# Designing a minibinder for a Caldivirga 5'-deoxynucleotidase

This site on the Caldivirga 5'-deoxynucleotidase mixes oily side chains with charged groups and exposed loop backbone. A binder must cover the nonpolar surface without leaving polar atoms buried and unpaired. All structures and binding effects here are computed from a model's assessment of the interface, not measured.

Target sequence: MLNLWRLLKLVDSLSGIPRIGWVNAGVKNPETVAEHTLLVSYIAASLAKSMGFDAGKASLLALIHDAAESVTGNVARVVRDRMGLSQWRMIEASIVGELGFSNEFDEYVNLKSPEAIIVAVSDKLATLIRACQYRELGYGTLTLVENYLNEVKGLLSKLNNSELSELINDALIKCSGNQGSGEA

Starting binder, 66 residues: MADVEELYEEAIRRGRDDGSARFERRAEIPLRALRFLRALADPDVVELLDRQALRMLRSMERERRR

Mutations are always in the binder. Each mutant is compared with the best design so far, called the parent sequence.

## The central helices and their edges

What happens with L48W and R62N? Predicted binding is much weaker. Leu48 only grazes target Val79 and Arg82, whereas tryptophan rests against target Val78. Position 62 makes no lasting contact in either form, so the contacts do not explain the loss.

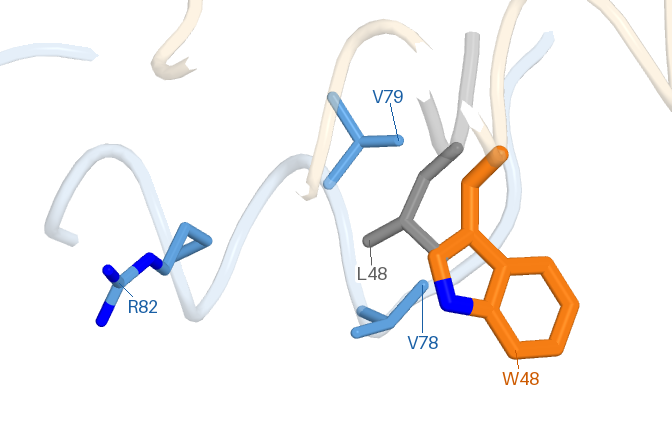
L48W beside target Val78, Val79 and Arg82, with the old side chain gray, the new one orange and target residues blue. Only one of the repeated predictions is pictured each time, with dashes for its possible hydrogen bonds; some don't hold up in repeat predictions, and the text doesn't count them.

How do A33N, D44E and M60F fare? They are predicted to be neutral and are not kept. Ala33 hardly reaches the target, while asparagine hydrogen-bonds to the backbone of target Ser70 and Val71 and fits against Thr72 and Gly73. Glu44 preserves the salt bridge to target Arg82, and position 60 stays uninvolved.

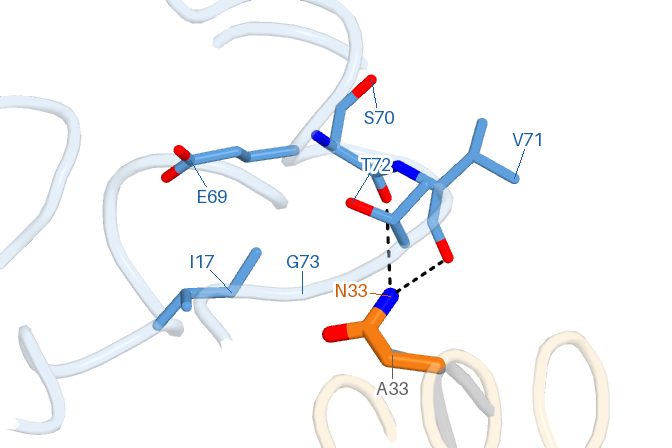
A33N near target Ser70, Val71, Thr72 and Gly73.

What about R32V, F36M and E63L? The predicted loss is large, and the model cannot place the binder reliably. In the parent sequence, Arg32 hydrogen-bonds to target Ser13, Phe36 covers target Val71, Thr72 and Ile91, and Glu63 bonds to the backbone of target Asn29. Losing polar bonds or ring packing could each contribute.

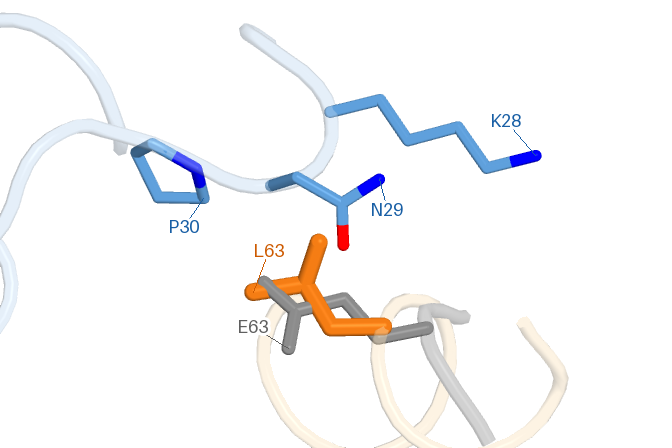
E63L laid onto the parent's pose, near target Lys28, Asn29 and Pro30.

What follows from D18E, L40R, M56L and S59H? The modelled interaction gets stronger, and this becomes the parent sequence. Leu56 adds target Val23 to methionine's contact with Pro18. His59 reaches target Val23 and Gly26 and bonds to the Val27 backbone, which serine merely skirts. Position 40 trades contact with target Ile91 for a bond from its own backbone to Gln87, while position 18 stays clear. Fuller coverage around Val23 plausibly helps, though no mutation is isolated.

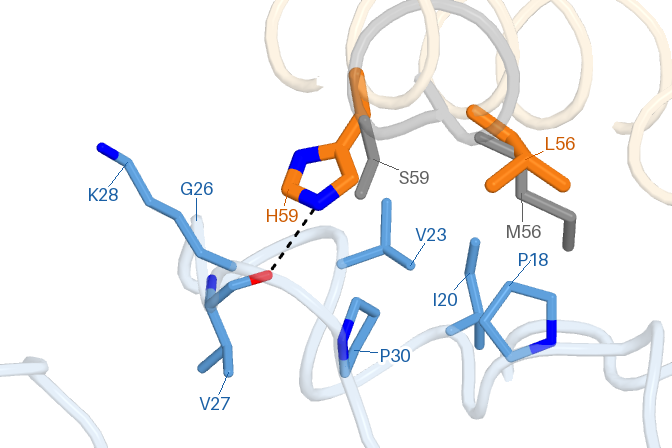
S59H and M56L beside target Pro18, Val23, Gly26 and Val27.

What do S20N, R38K and R66Q do? They give a predicted gain and are carried forward. Positions 20 and 38 have no stable contacts before or after. Terminal Arg66 just brushes target Lys28, whereas glutamine hydrogen-bonds to it. A neutral amide probably suits that lysine better than another positive charge.

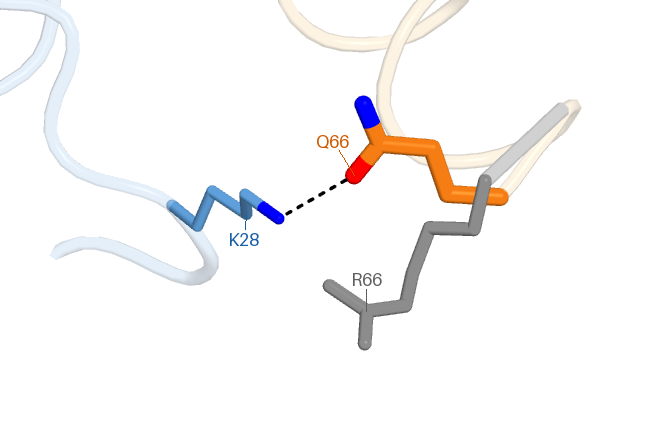
R66Q beside target Lys28.

## Around target Thr72 and Ala76

How does the binder respond to A33V, F36L and V45L? Predicted binding is far weaker, with no dependable placement. In the parent sequence, Ala33 meets target Thr72, Phe36 spans Val71, Ile91 and Ile95, and Val45 lies against Arg82 and Met83. All the replacements are nonpolar, suggesting that shape matters too.

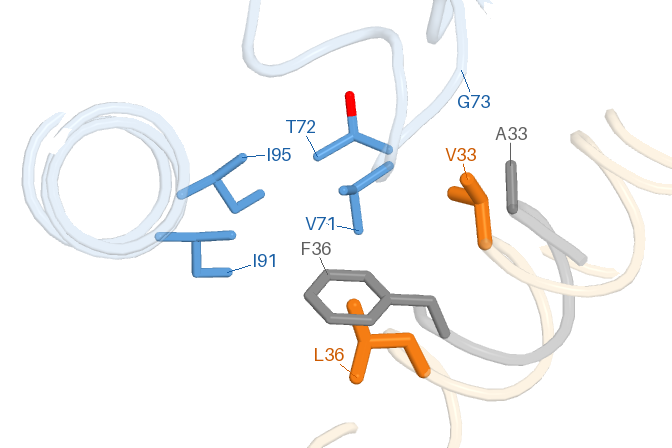
F36L and A33V near target Val71, Thr72, Gly73, Ile91 and Ile95.

And R22S, L37N, A41V and Q52L? The modelled interaction gets much weaker. Leu52 lacks glutamine's bonds to the backbone of target Asn74 and Ala76. Asn37 bonds to the target Thr72 backbone but gives up leucine's packing against Thr72 and Trp88. Val41 gains target Met83, and position 22 loses a marginal contact. The polarity swaps at 37 and 52 are plausible causes.

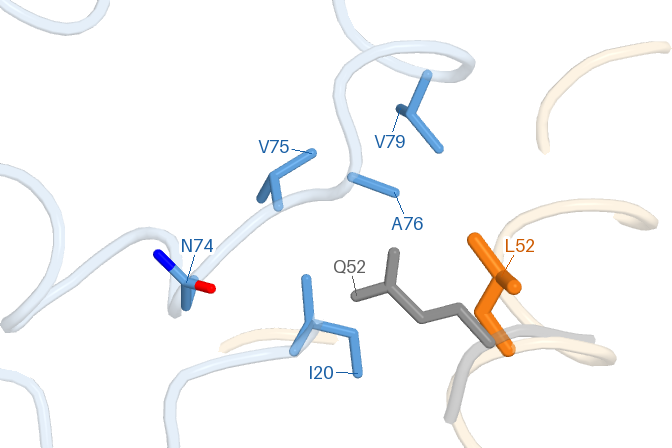
Q52L near target Ile20, Asn74, Val75, Ala76 and Val79.

What do A33N and D44E do as a pair? Predicted binding is about the same, and the parent sequence stays. Asn33 again adds bonds to the backbone of target Ser70 and Val71, but Glu44 loses the Arg82 salt bridge, and Gln66 lets go of target Lys28. These changes may cancel, or each may matter little.

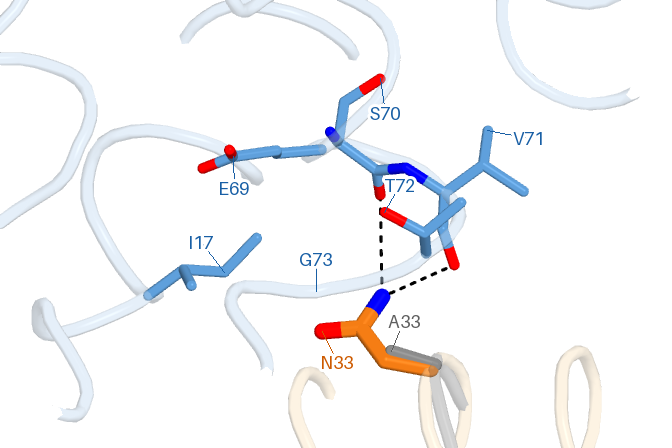
A33N beside target Ser70, Val71, Thr72 and Gly73.

What if A33N comes with P43A and M60F? The combination is predicted to be neutral and is set aside. Asn33 repeats its backbone bonds, Phe60 newly reaches target Pro18, and position 43 stays away from the interface. His59 loses target Gly26. Added contacts need not improve the prediction.

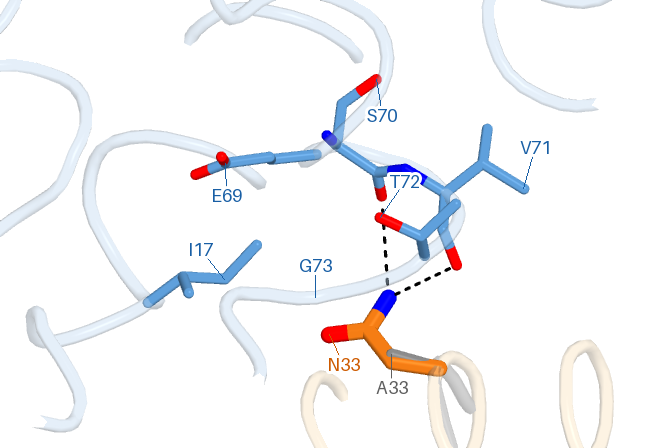
A33N among target Ile17 and residues Glu69 through Gly73.

## The flanks near target Ser15 and Val23

What comes of M1P and P30A? They are predicted to be beneficial and enter the parent sequence. Neither new residue holds a contact, and binder Pro30 only skims target Gly16 beforehand. Nearby, however, Arg25 gains a hydrogen bond to target Ser15, and Arg26 settles against Gly16. Proline disrupts helical hydrogen bonding, so removing it may let the second helix sit better.

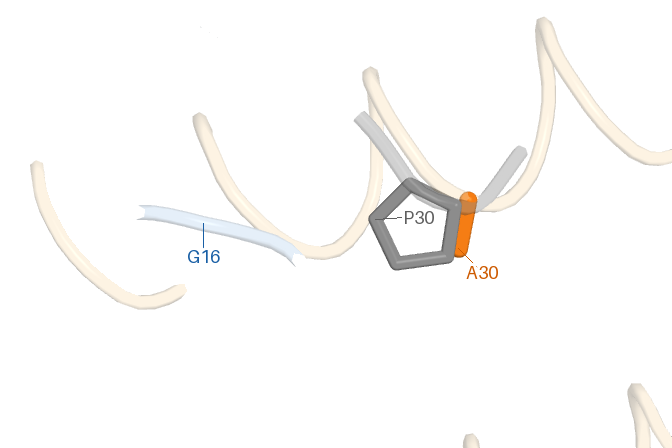
P30A near target Gly16.

How do Q52M, L56F and E63I compare? Predicted binding is weaker. Met52 touches target Ala76 but cannot reproduce glutamine's backbone bonds. Ile63 exchanges the bond to target Asn29 for contact with Lys28, and Phe56 covers Pro18 as well as Val23. The new nonpolar contacts apparently do not repay the lost hydrogen bonds.

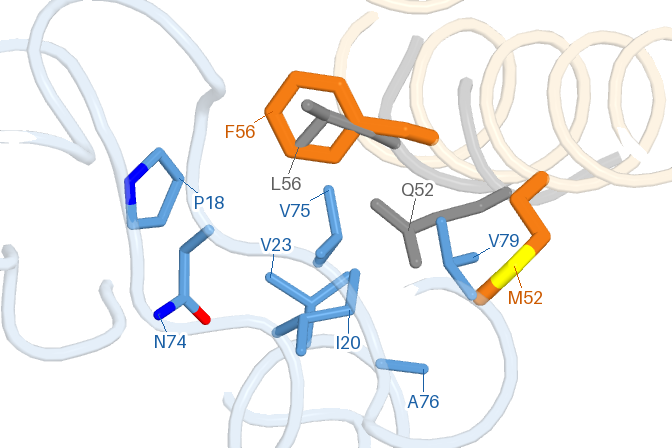
Q52M and L56F near target Pro18, Val23, Asn74 and Ala76.

What is the effect of R25A, R26K, L49E and L56I? A large loss is predicted. Ala25 gives up arginine's salt bridge to target Asp12 and its bonds to Ser15 and the Asp12 backbone. Lys26 keeps target Gly16 but loses the Ser15 backbone bond. Glu49 largely withdraws from nonpolar target Val79, a poor partner for a charge, and Ile56 shifts from Val23 to Ile20. The causes cannot be separated.

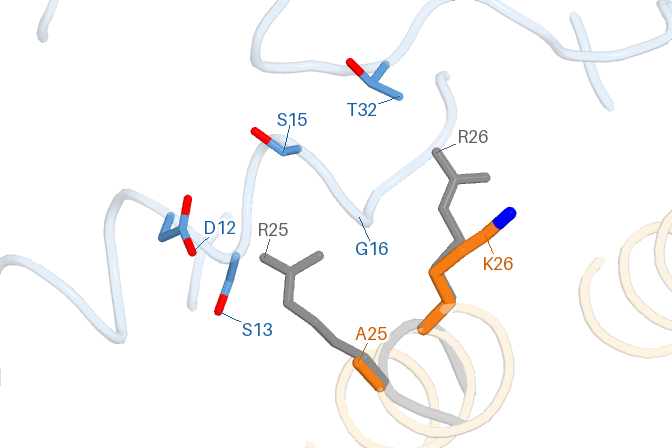
R25A and R26K near target Asp12, Ser15 and Gly16.

Where do I29F, R32H, R40N and L49V lead? The modelled interaction becomes far weaker. Phe29 keeps target Ser13 but trades Ile17 for Asp12, and binder Arg25 loses its hydrogen bonds, perhaps crowded by the ring. The shorter Val49 scarcely reaches target Val79. His32 loses only faint contacts, and Asn40 keeps arginine's.

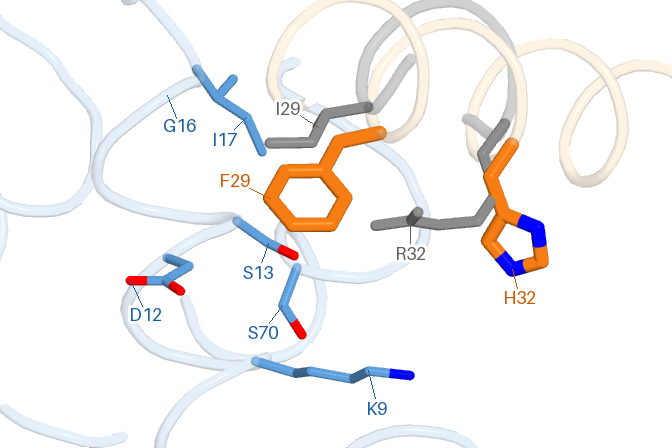
I29F and R32H near target Asp12, Ser13, Ile17 and Ser70.

What happens when R26E joins A33N and D44E? Predicted binding hardly changes, and the mutant is not adopted. Glu26 stays against target Gly16 without arginine's bond to Ser15, Asn33 makes its usual backbone bonds, and Glu44 leaves target Arg82. The lost links seem dispensable, at least alongside Asn33.

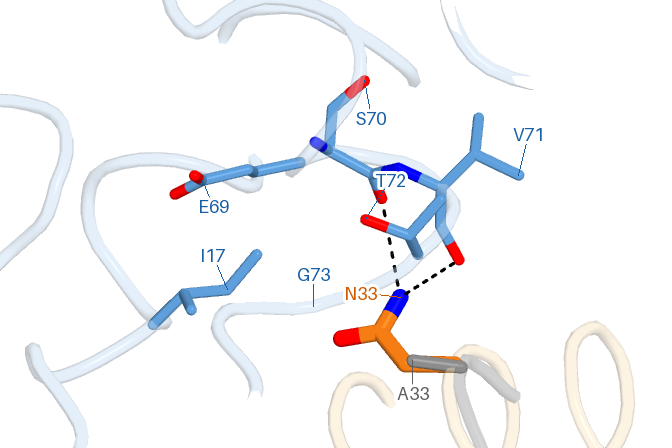
A33N next to target Ser70, Val71, Thr72 and Gly73.

## The face toward target Val71 through Trp88

How do R26W, A33I, L49P and L56A turn out? They are predicted to be strongly deleterious, and the binder's position becomes uncertain. Larger nonpolar groups replace Arg26 beside target Gly16 and Ala33 beside Thr72, while the leucines covering target Val79 and Val23 disappear. Pro49 may also distort the third helix.

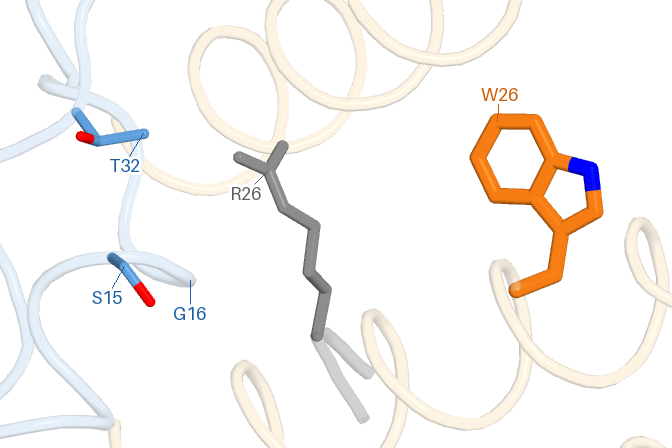
R26W laid onto the parent's pose, near target Ser15, Gly16 and Thr32.

What about R26Y, A33W, F36M and H59M? Predicted binding is much weaker. Trp33 extends from target Thr72 to Gly73 and Val75, but Met36 loses phenylalanine's reach to Ile91 and Ile95. Tyr26 and Met59 keep nearby packing while losing bonds to the backbone of target Ser15 and Val27, respectively. Extra bulk at 33 seemingly cannot compensate.

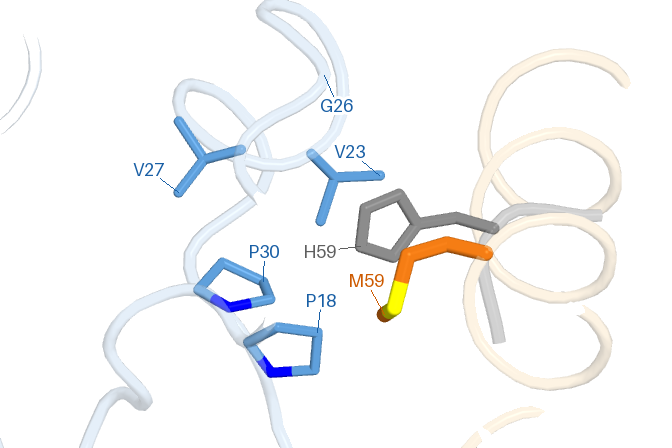
H59M beside target Pro18, Val23, Gly26, Val27 and Pro30.

What results from L37R, A41T, E63R and Q66R? The modelled interaction gets weaker. Arg37 retains target Trp88 and adds Val75, Met83 and bonds to Thr72 and Gly73. Thr41 reaches Met83, and Arg63 bonds to target Asn29 and the Lys28 backbone. However, Arg66 replaces a hydrogen bond to Lys28 with like-charge proximity, and Asp44 loses its salt bridge. Repulsion and the cost of burying Arg37 may outweigh the additions.

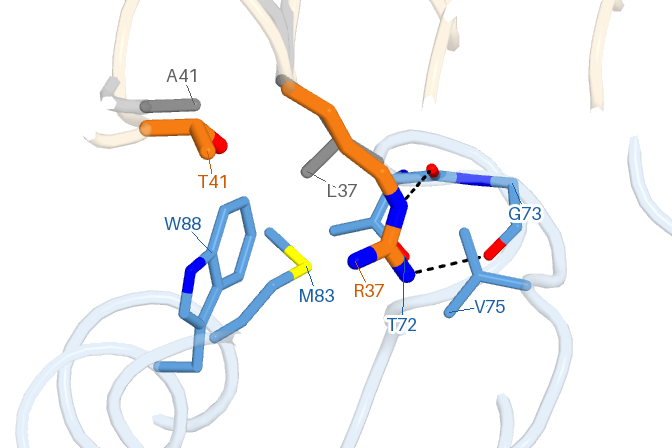
L37R and A41T near target Thr72, Gly73, Val75, Met83 and Trp88.

How do A33V, F36H and R55N fare? The result is a predicted loss. Val33 adds target Gly73 to its Thr72 contact, and Asn55 preserves arginine's bond to target Asn24. His36 retains only target Val71, losing Thr72, Ile91 and Ile95. A smaller, polar ring probably suits this oily patch less well.

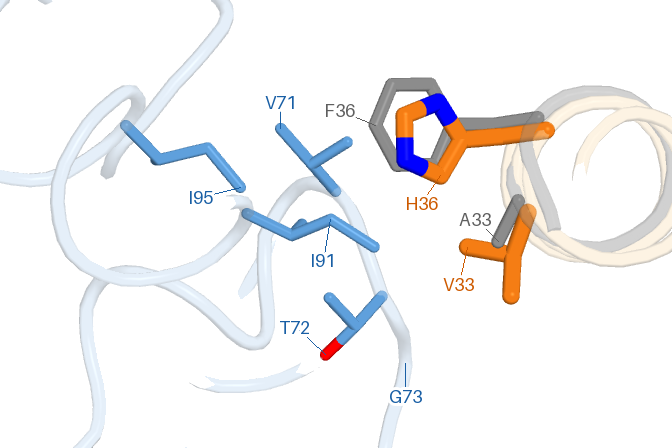
F36H and A33V near target Val71, Thr72, Gly73, Ile91 and Ile95.

## What this target wants from a binder

The best design carries M1P, D18E, S20N, P30A, R38K, L40R, M56L, S59H and R66Q. Its predicted binding is much stronger than the starting binder's, and its interface is modelled with confidence.

Final sequence: PADVEELYEEAIRRGRDEGNARFERRAEIALRALRFLKARADPDVVELLDRQALRLLRHMERERRQ

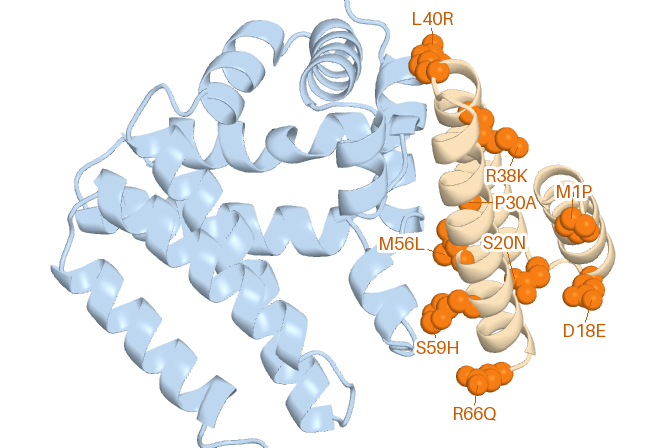
The final complex, with the target pale blue, the binder pale orange and side chains that differ from the start as orange spheres.

Because mutations come in groups, individual preferences are inferences. The predictions favor a nonpolar core with Phe36 over target Val71, Ile91 and Ile95, and Leu37 against Trp88. Binder Ile29, Val45, Leu49 and Leu56 cover target Ile17, Met83, Val79 and Val23, respectively. Every mutant replacing Phe36 or Leu49 has weaker predicted binding.

Around that core, the predictions favor matched polar groups: Arg25 at target Asp12 and Ser15, and neutral Gln66 at Lys28. Binder Gln52, His59 and Glu63 supply hydrogen bonds to target loop backbone. Position 33 accepts alanine or asparagine, while Arg26 and Asp44 appear more negotiable.

The predictions argue against proline within the contacting helices, large nonpolar groups at 33, positive charge beside target Lys28, and trading backbone hydrogen bonds for nonpolar bulk.